Mutational analysis of a minibinder against a Pichia thioredoxin domain-containing protein

The target was a thioredoxin domain-containing protein from Pichia.

Target sequence: MAEVSVGSTIPDIPVYYLPPTVGDVCVYAPSKININELEHPTVVVVVPGAFTPTCSEKHVPGFLTTSAIGHLKDAGVKNLLILSTDSPFITRAWGENLSSGKKEILKELQDGYIKFVSDASAELLTKLGLVGEPNDLFAKYGLRGLRSALIIDSSGKVKYVGVEKVKGAVSDSGIEAVLDALKK

Starting binder sequence: GIDEAALSPVSRAFYREVLAILDYNQQLKDDPATKAFNQRIARIILRDFRRARRAAGDPSDDDDQ

Backbone model:
Amino acid sequence: MAEVSVGSTIPDIPVYYLPPTVGDVCVYAPSKININELEHPTVVVVVPGAFTPTCSEKHVPGFLTTSAIGHLKDAGVKNLLILSTDSPFITRAWGENLSSGKKEILKELQDGYIKFVSDASAELLTKLGLVGEPNDLFAKYGLRGLRSALIIDSSGKVKYVGVEKVKGAVSDSGIEAVLDALKK
Amino acid sequence: GIDEAALSPVSRAFYREVLAILDYNQQLKDDPATKAFNQRIARIILRDFRRARRAAGDPSDDDDQ
Repeated sequence: MAEVSVGSTIPDIPVYYLPPTVGDVCVYAPSKININELEHPTVVVVVPGAFTPTCSEKHVPGFLTTSAIGHLKDAGVKNLLILSTDSPFITRAWGENLSSGKKEILKELQDGYIKFVSDASAELLTKLGLVGEPNDLFAKYGLRGLRSALIIDSSGKVKYVGVEKVKGAVSDSGIEAVLDALKK
Repeated sequence: GIDEAALSPVSRAFYREVLAILDYNQQLKDDPATKAFNQRIARIILRDFRRARRAAGDPSDDDDQ
């Protein structure tokens, strides 16, 4: 069974992206992103579901502060991705909602530094071994990602894998753990 | 209130995805705050989706008001 580890490369399996609405412009067709083709380092934050309370109140907001973004950029991080198995319409709406009222963060989302991306087929997350157990209640509506964070270093190799072991906990996948891992 | 049979296949799939999110949130924490959260996100998600569908020239979904 494939499982992501330090030293791995991310499989060539695309995620899907709808850019945020800017003014009256609303893109309707998702584009493909191959994570390996992005500039690195890249931080990937995997969540079980968009618009769920833990993801929306604890996990992802920790990354969506001017301080967190500043520290990520200072560490050389070129891209911050928030990844779930929700469709691109859901992930876009979620990113806009979480960034609302935070002018500097909304700018980073609109500029594409922060991207909320979709693995709706769960193909990428399954290949990485980052999908939840079938008996999870949320899984009855499709496969869901395990709460986690990855760092892809400047060479395109996985430098850090932090998978949460306690349901609802934000520790190894949180901003503090990611920033600590970036310093090593 | 939405008649699922009247939705296009794409809109029906999306509507069911929204319901799954709301159901999960209520199962995780069944309290008034979660119900209020669910009402807010439902409005946000559905308006964004309807806006995107109109931009794509799919007027059949305008009836999903």

All structures and binding effects reported here were predicted by computation, and none was measured.

Design 1. F14V+Y24F+F37R scored below the starting sequence, which remained the parent, and gave no reliable bound structure. In the parent, binder Phe14 lay against target Phe89 and Ile90, binder Tyr24 against target Thr52 and Phe138, and binder Phe37 against target Phe51, Thr52, Pro53 and Ser56. Replacing both phenylalanines probably cost hydrophobic contact, although the mutations were not tested separately.

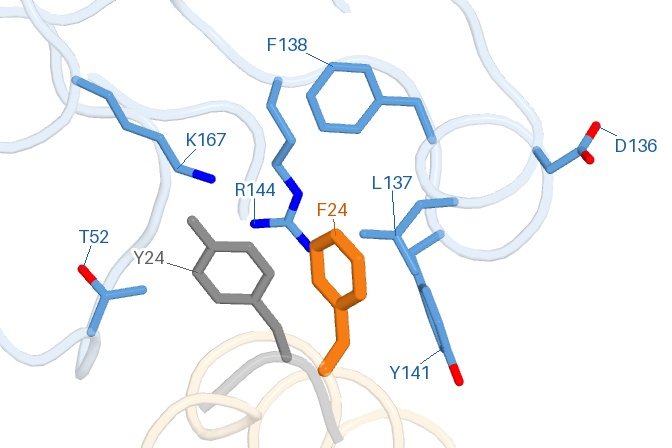
Y24F near target Thr52, Leu137, Phe138 and Tyr141, with the old side chain gray, the new one orange and target residues blue. The close-ups each come from a single predicted structure, whose polar contacts are dashed; a bond that most other predictions lack is treated as absent in the text.

Design 2. Q27V ranked level with the parent sequence and was not kept. Gln27, in the binder's first helix, had rested on target Leu137, whereas the shorter valine only grazed Leu137 and Tyr141. The glutamine apparently contributed little.

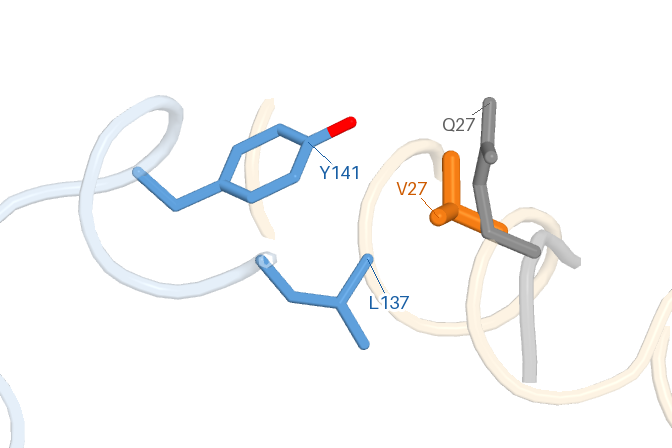
Q27V beside target Leu137 and Tyr141.

Design 3. S11F+Q27E+I45L outperformed the parent sequence in silico and replaced it. Binder Phe11 reached target Phe89, where serine had made no lasting contact. Binder Glu27 kept target Leu137 and added Tyr141 and a salt bridge to Lys140. Binder Leu45 retained target Phe51 but lost Ile90. The new aromatic contact and charge pair may together have outweighed this and other lost packing.

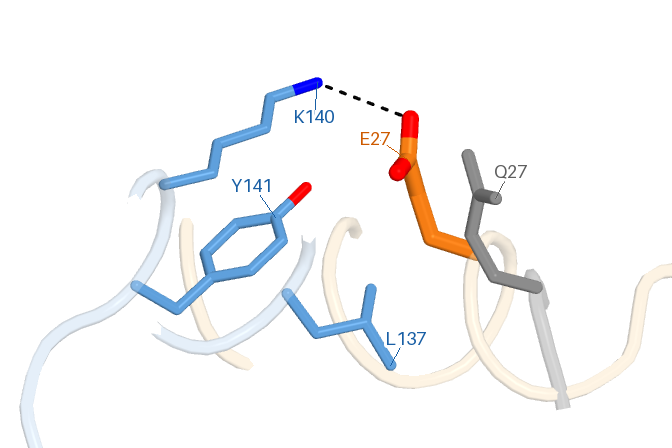
Q27E with target Leu137, Lys140 and Tyr141.

Design 4. V10T+E17S+E27R ranked lower than the parent sequence and was discarded. Binder Thr10 met target Phe89 as valine had. Binder Ser17 still touched target Ile90 but lost the glutamate's hydrogen bonds to the side chain and backbone of target Ser87. Binder Arg27 turned the salt bridge with target Lys140 into a pairing of like charges. Either polar change could explain the decline.

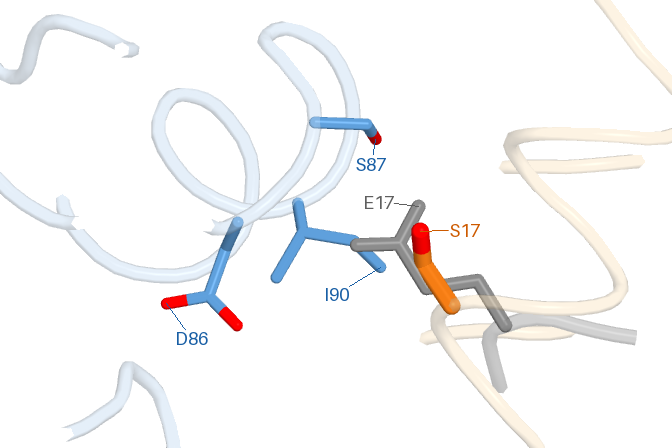
E17S near target Asp86, Ser87 and Ile90.

Design 5. F14N+L45G scored far below the parent sequence and was dropped, with no dependable binding pose. The mutations removed the binder's hydrophobic side chains facing target Phe89 and Ile90 (position 14) and Phe51 (position 45). This probably left the nonpolar patch poorly covered, and glycine may also have loosened the second helix.

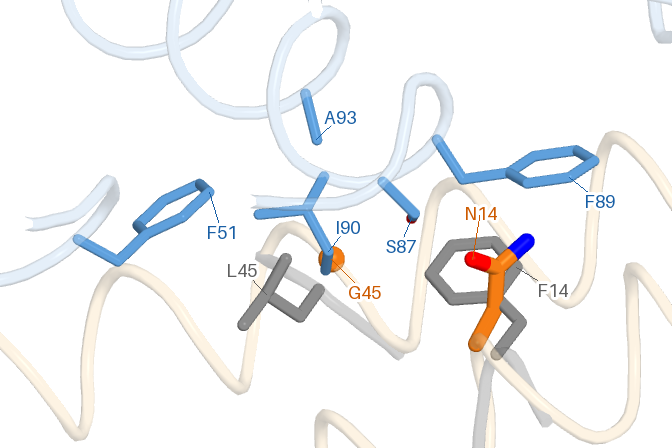
F14N+L45G laid onto the parent's pose, near target Phe51, Phe89 and Ile90.

Design 6. I2L+I21T+L28G underperformed the parent sequence by a wide margin in silico and was not retained. Its placement on the target was uncertain. Binder Ile2, in a loop, had made no consistent contact, Ile21 had sat against target Ile90, and Leu28 had skimmed target Leu137. A polar threonine at the hydrophobic interface and a glycine in the first helix were both plausible causes.

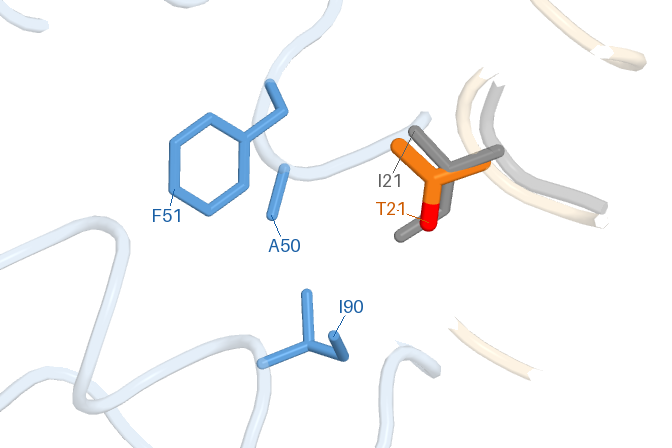
I21T near target Ala50, Phe51 and Ile90.

Design 7. P32A+I44V ranked higher and became the parent sequence. Binder Val44 kept the isoleucine's contact with target Asn97 and added Phe51, while binder Arg51 gained a salt bridge to target Glu96. Position 32 stayed off the interface, so any benefit from alanine was presumably indirect, perhaps through the second helix.

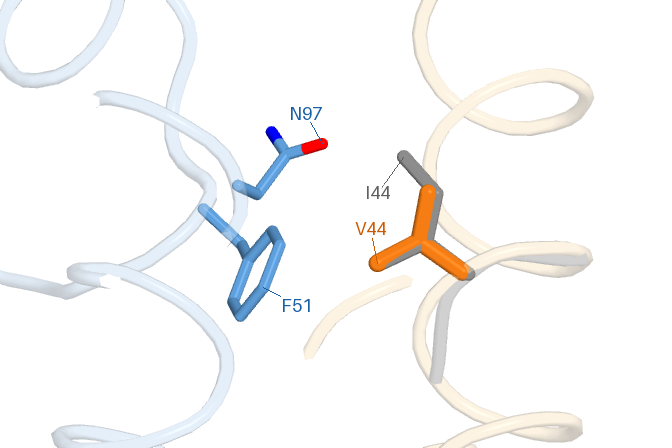
I44V with target Phe51 and Asn97.

Design 8. V18I+E27N+F37I matched the parent sequence in silico, and the parent was kept. Binder Ile18, like valine, only brushed target Ile90. Binder Asn27 lost the glutamate's contacts, including the Lys140 salt bridge, and binder Ile37 gave up target residues 51–53 and Ser56, merely grazing Glu57. Binder Leu28 gained target Pro53, but the contacts did not readily explain why such losses were tolerated.

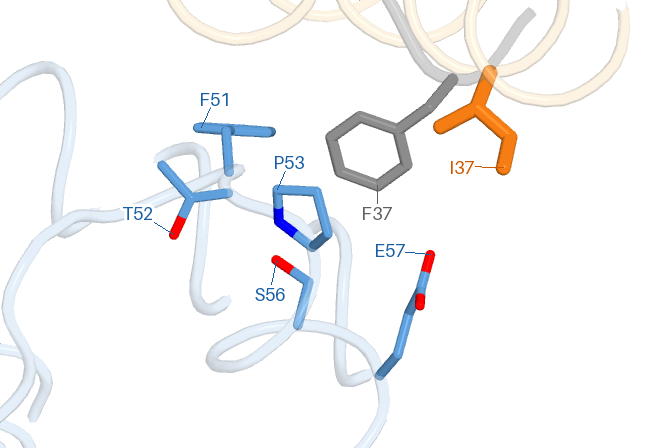
F37I near target Phe51, Thr52, Pro53, Ser56 and Glu57.

Design 9. V18I+R43P scored above the parent sequence and was carried forward. Binder Ile18 again made only marginal contact with target Ile90, and neither arginine nor proline at binder position 43 engaged the target. The contacts left the gain unexplained, particularly as proline usually disrupts a helix.

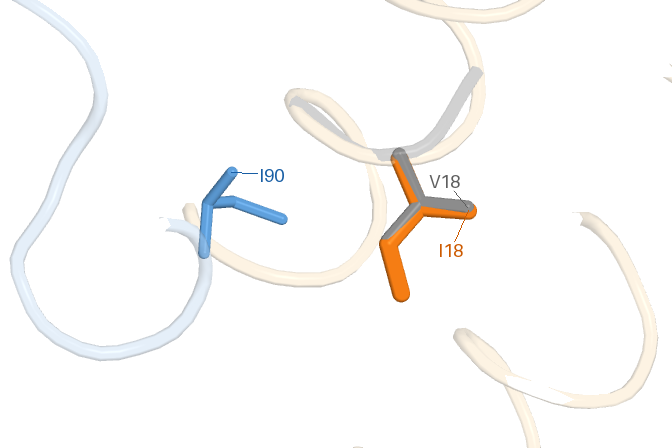
V18I beside target Ile90.

Design 10. E17R+F37W ranked far lower than the parent sequence and was set aside. Binder Arg17 lost the hydrogen bonds to target Ser87 and touched its surroundings only lightly. Binder Trp37 preserved the phenylalanine's contacts and added a hydrogen bond to the backbone of target Phe51. Binder Glu27 also lost its hydrogen bond to target Tyr141. Position 17 was the likelier cause, although the tryptophan's bulk could not be excluded.

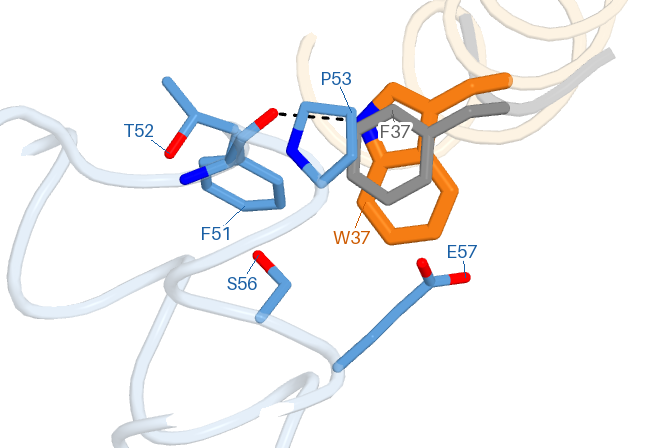
F37W with target Phe51, Thr52, Pro53, Ser56 and Glu57.

Design 11. A36R scored about the same as the parent sequence and was not adopted. Neither residue at this position in the binder's second helix made stable contact with the target, so the added charge apparently had no partner there.

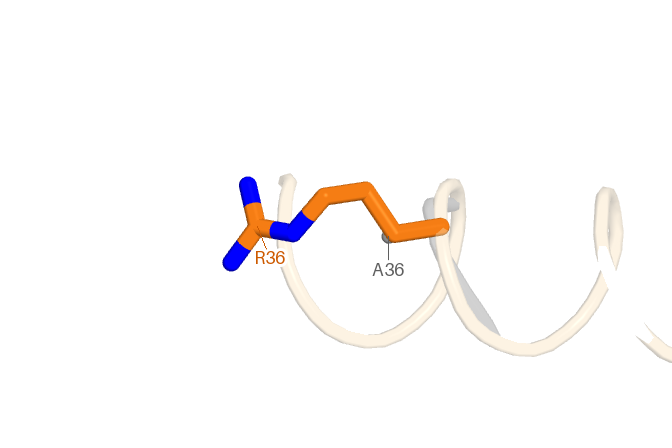
A36R, with no target residue close enough to be drawn.

Design 12. D48A outperformed the parent sequence in silico and succeeded it. Binder Asp48 had lain against target Ala93, close to the like-charged Glu96, whereas alanine was neutral and only just reached Ala93. Binder Val44 regained contact with target Phe51, and binder Arg51 lost its salt bridge to Glu96. Relief of charge repulsion probably accounted for the improvement.

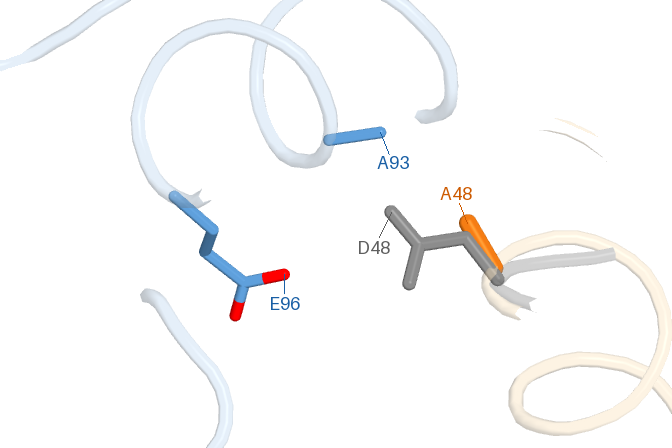
D48A near target Ala93 and Glu96.

Design 13. E27I+R40V scored far below the parent sequence, which was retained. Neither new side chain held on to the target, so the salt bridges from binder Glu27 to target Lys140 and binder Arg40 to target Glu57 both disappeared. Binder Asp23 and Tyr24 also lost packing. Because design 8 had tolerated losing Glu27, the loss of Arg40, or of both together, may have mattered more.

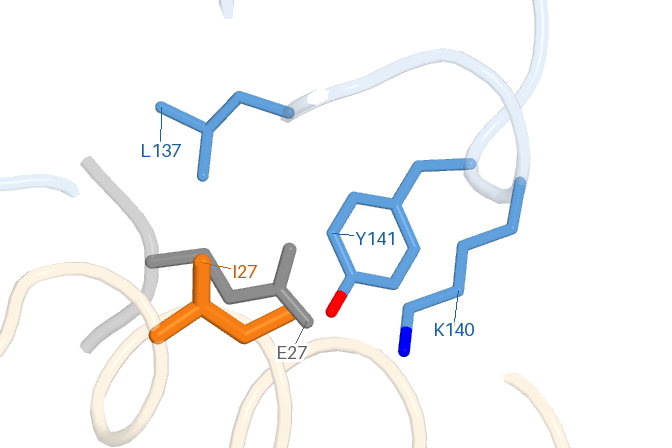
E27I near target Leu137, Lys140 and Tyr141.

Design 14. F11L+A48S ranked alongside the parent sequence and did not displace it. Binder Leu11 contacted target Tyr28 in place of Phe89, apparently an even exchange. Binder Ser48 lightly touched target Phe89 and Ala93, and the salt bridge from binder Arg51 to target Glu96 returned. The result was consistent with position 48 suiting a small, uncharged residue.

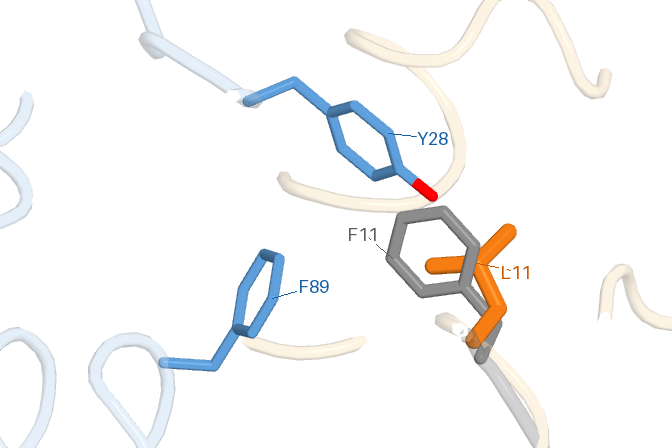
F11L with target Tyr28 and Phe89.

Design 15. With V10E+F11M the ranking was essentially unchanged, and the parent sequence stood. Binder Glu10 lost the valine's contact with target Phe89 and only skimmed Tyr28, while binder Met11 lay against both rings. The flexible, hydrophobic methionine may have compensated for the valine.

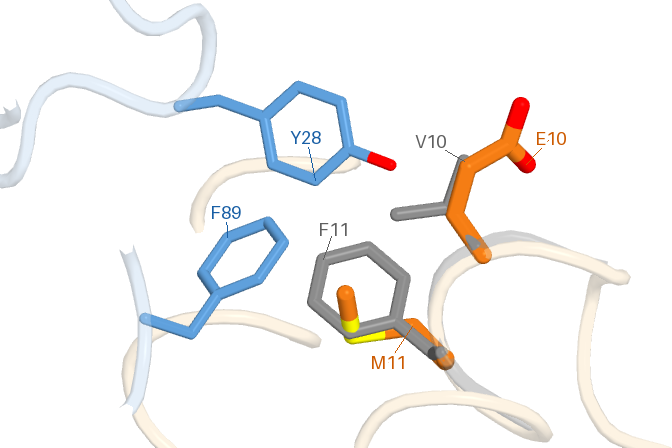
V10E+F11M near target Tyr28 and Phe89.

Design 16. E27D+I41V performed on a par with the parent sequence in silico and was not kept. Binder Asp27 packed less extensively than glutamate but preserved the salt bridge to target Lys140 and the hydrogen bond to Tyr141. Binder Val41 still met target Phe51, which binder Ile21 now also reached. Both shorter side chains seemed to conserve the relevant chemistry.

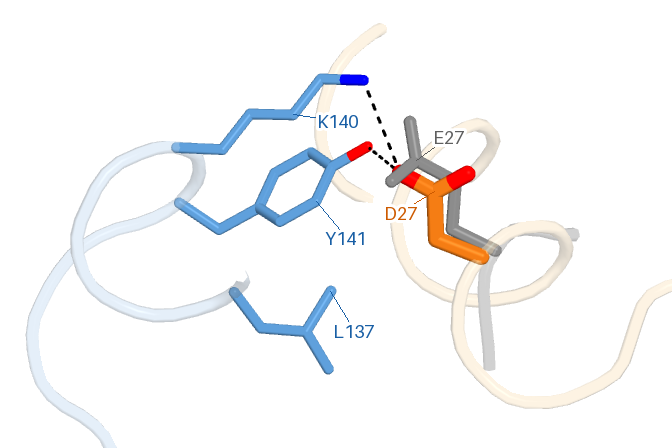
E27D with target Leu137, Lys140 and Tyr141.

Design 17. E17W+V44Q ranked far below the parent sequence and was rejected. Binder Trp17 spread over target Thr85, Asp86, Ile90 and Tyr141 and hydrogen-bonded to Asp86, but lost the bonds to Ser87. The polar Gln44 of the binder left target Phe51 and only grazed Asn97. The new contacts apparently could not offset these losses.

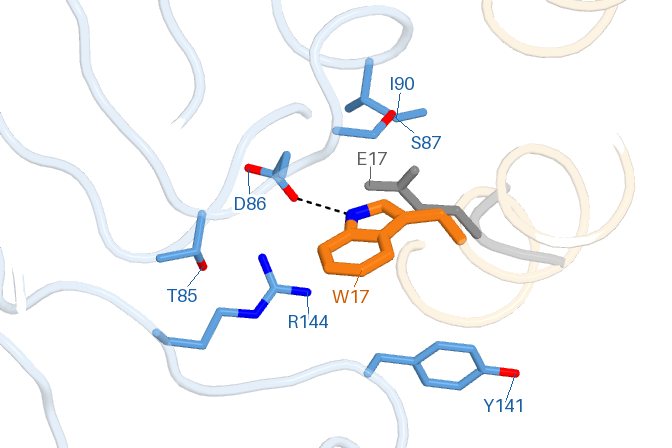
E17W near target Thr85, Asp86, Ser87, Ile90 and Tyr141.

The best sequence overall was design 12, which carried S11F+V18I+Q27E+P32A+R43P+I44V+I45L+D48A. It ranked far higher than the starting sequence and had a confidently predicted interface.

Final binder sequence: GIDEAALSPVFRAFYREILAILDYNQELKDDAATKAFNQRIAPVLLRAFRRARRAAGDPSDDDDQ

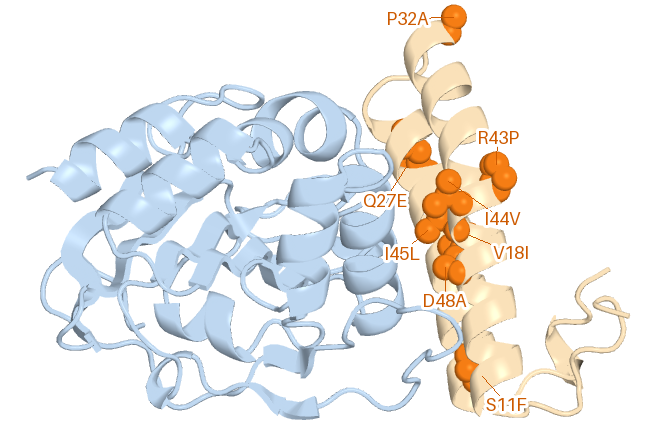
The whole final complex, with the target pale blue, the binder pale orange and side chains that differ from the start as orange spheres.

The predictions favored hydrophobic coverage of target Phe51, Phe89 and Ile90, supplied by binder Phe14, Ile21, Ile41, Val44 and Leu45. Binder Tyr24 and Phe37 extended the interface around target Thr52, and Asn25 hydrogen-bonded to the backbone of target Phe51. Position 11 accepted phenylalanine, leucine or methionine, and designs with valine at 41 or isoleucine at 37 held their rank.

Among polar residues, the predictions favored binder Glu17 bonded to target Ser87, despite the nearby Asp86, since every design that replaced it ranked lower. They also favored Arg40 opposite target Glu57, a small neutral residue at 48 and, less strictly, an acidic residue at 27 facing target Lys140. The clearest feature to avoid was an acid at 48, near target Glu96. Arginine at 27 or 37, glycine within the helices and polar residues at 14, 21 or 44 also appeared unfavorable, although each was tested only alongside other mutations.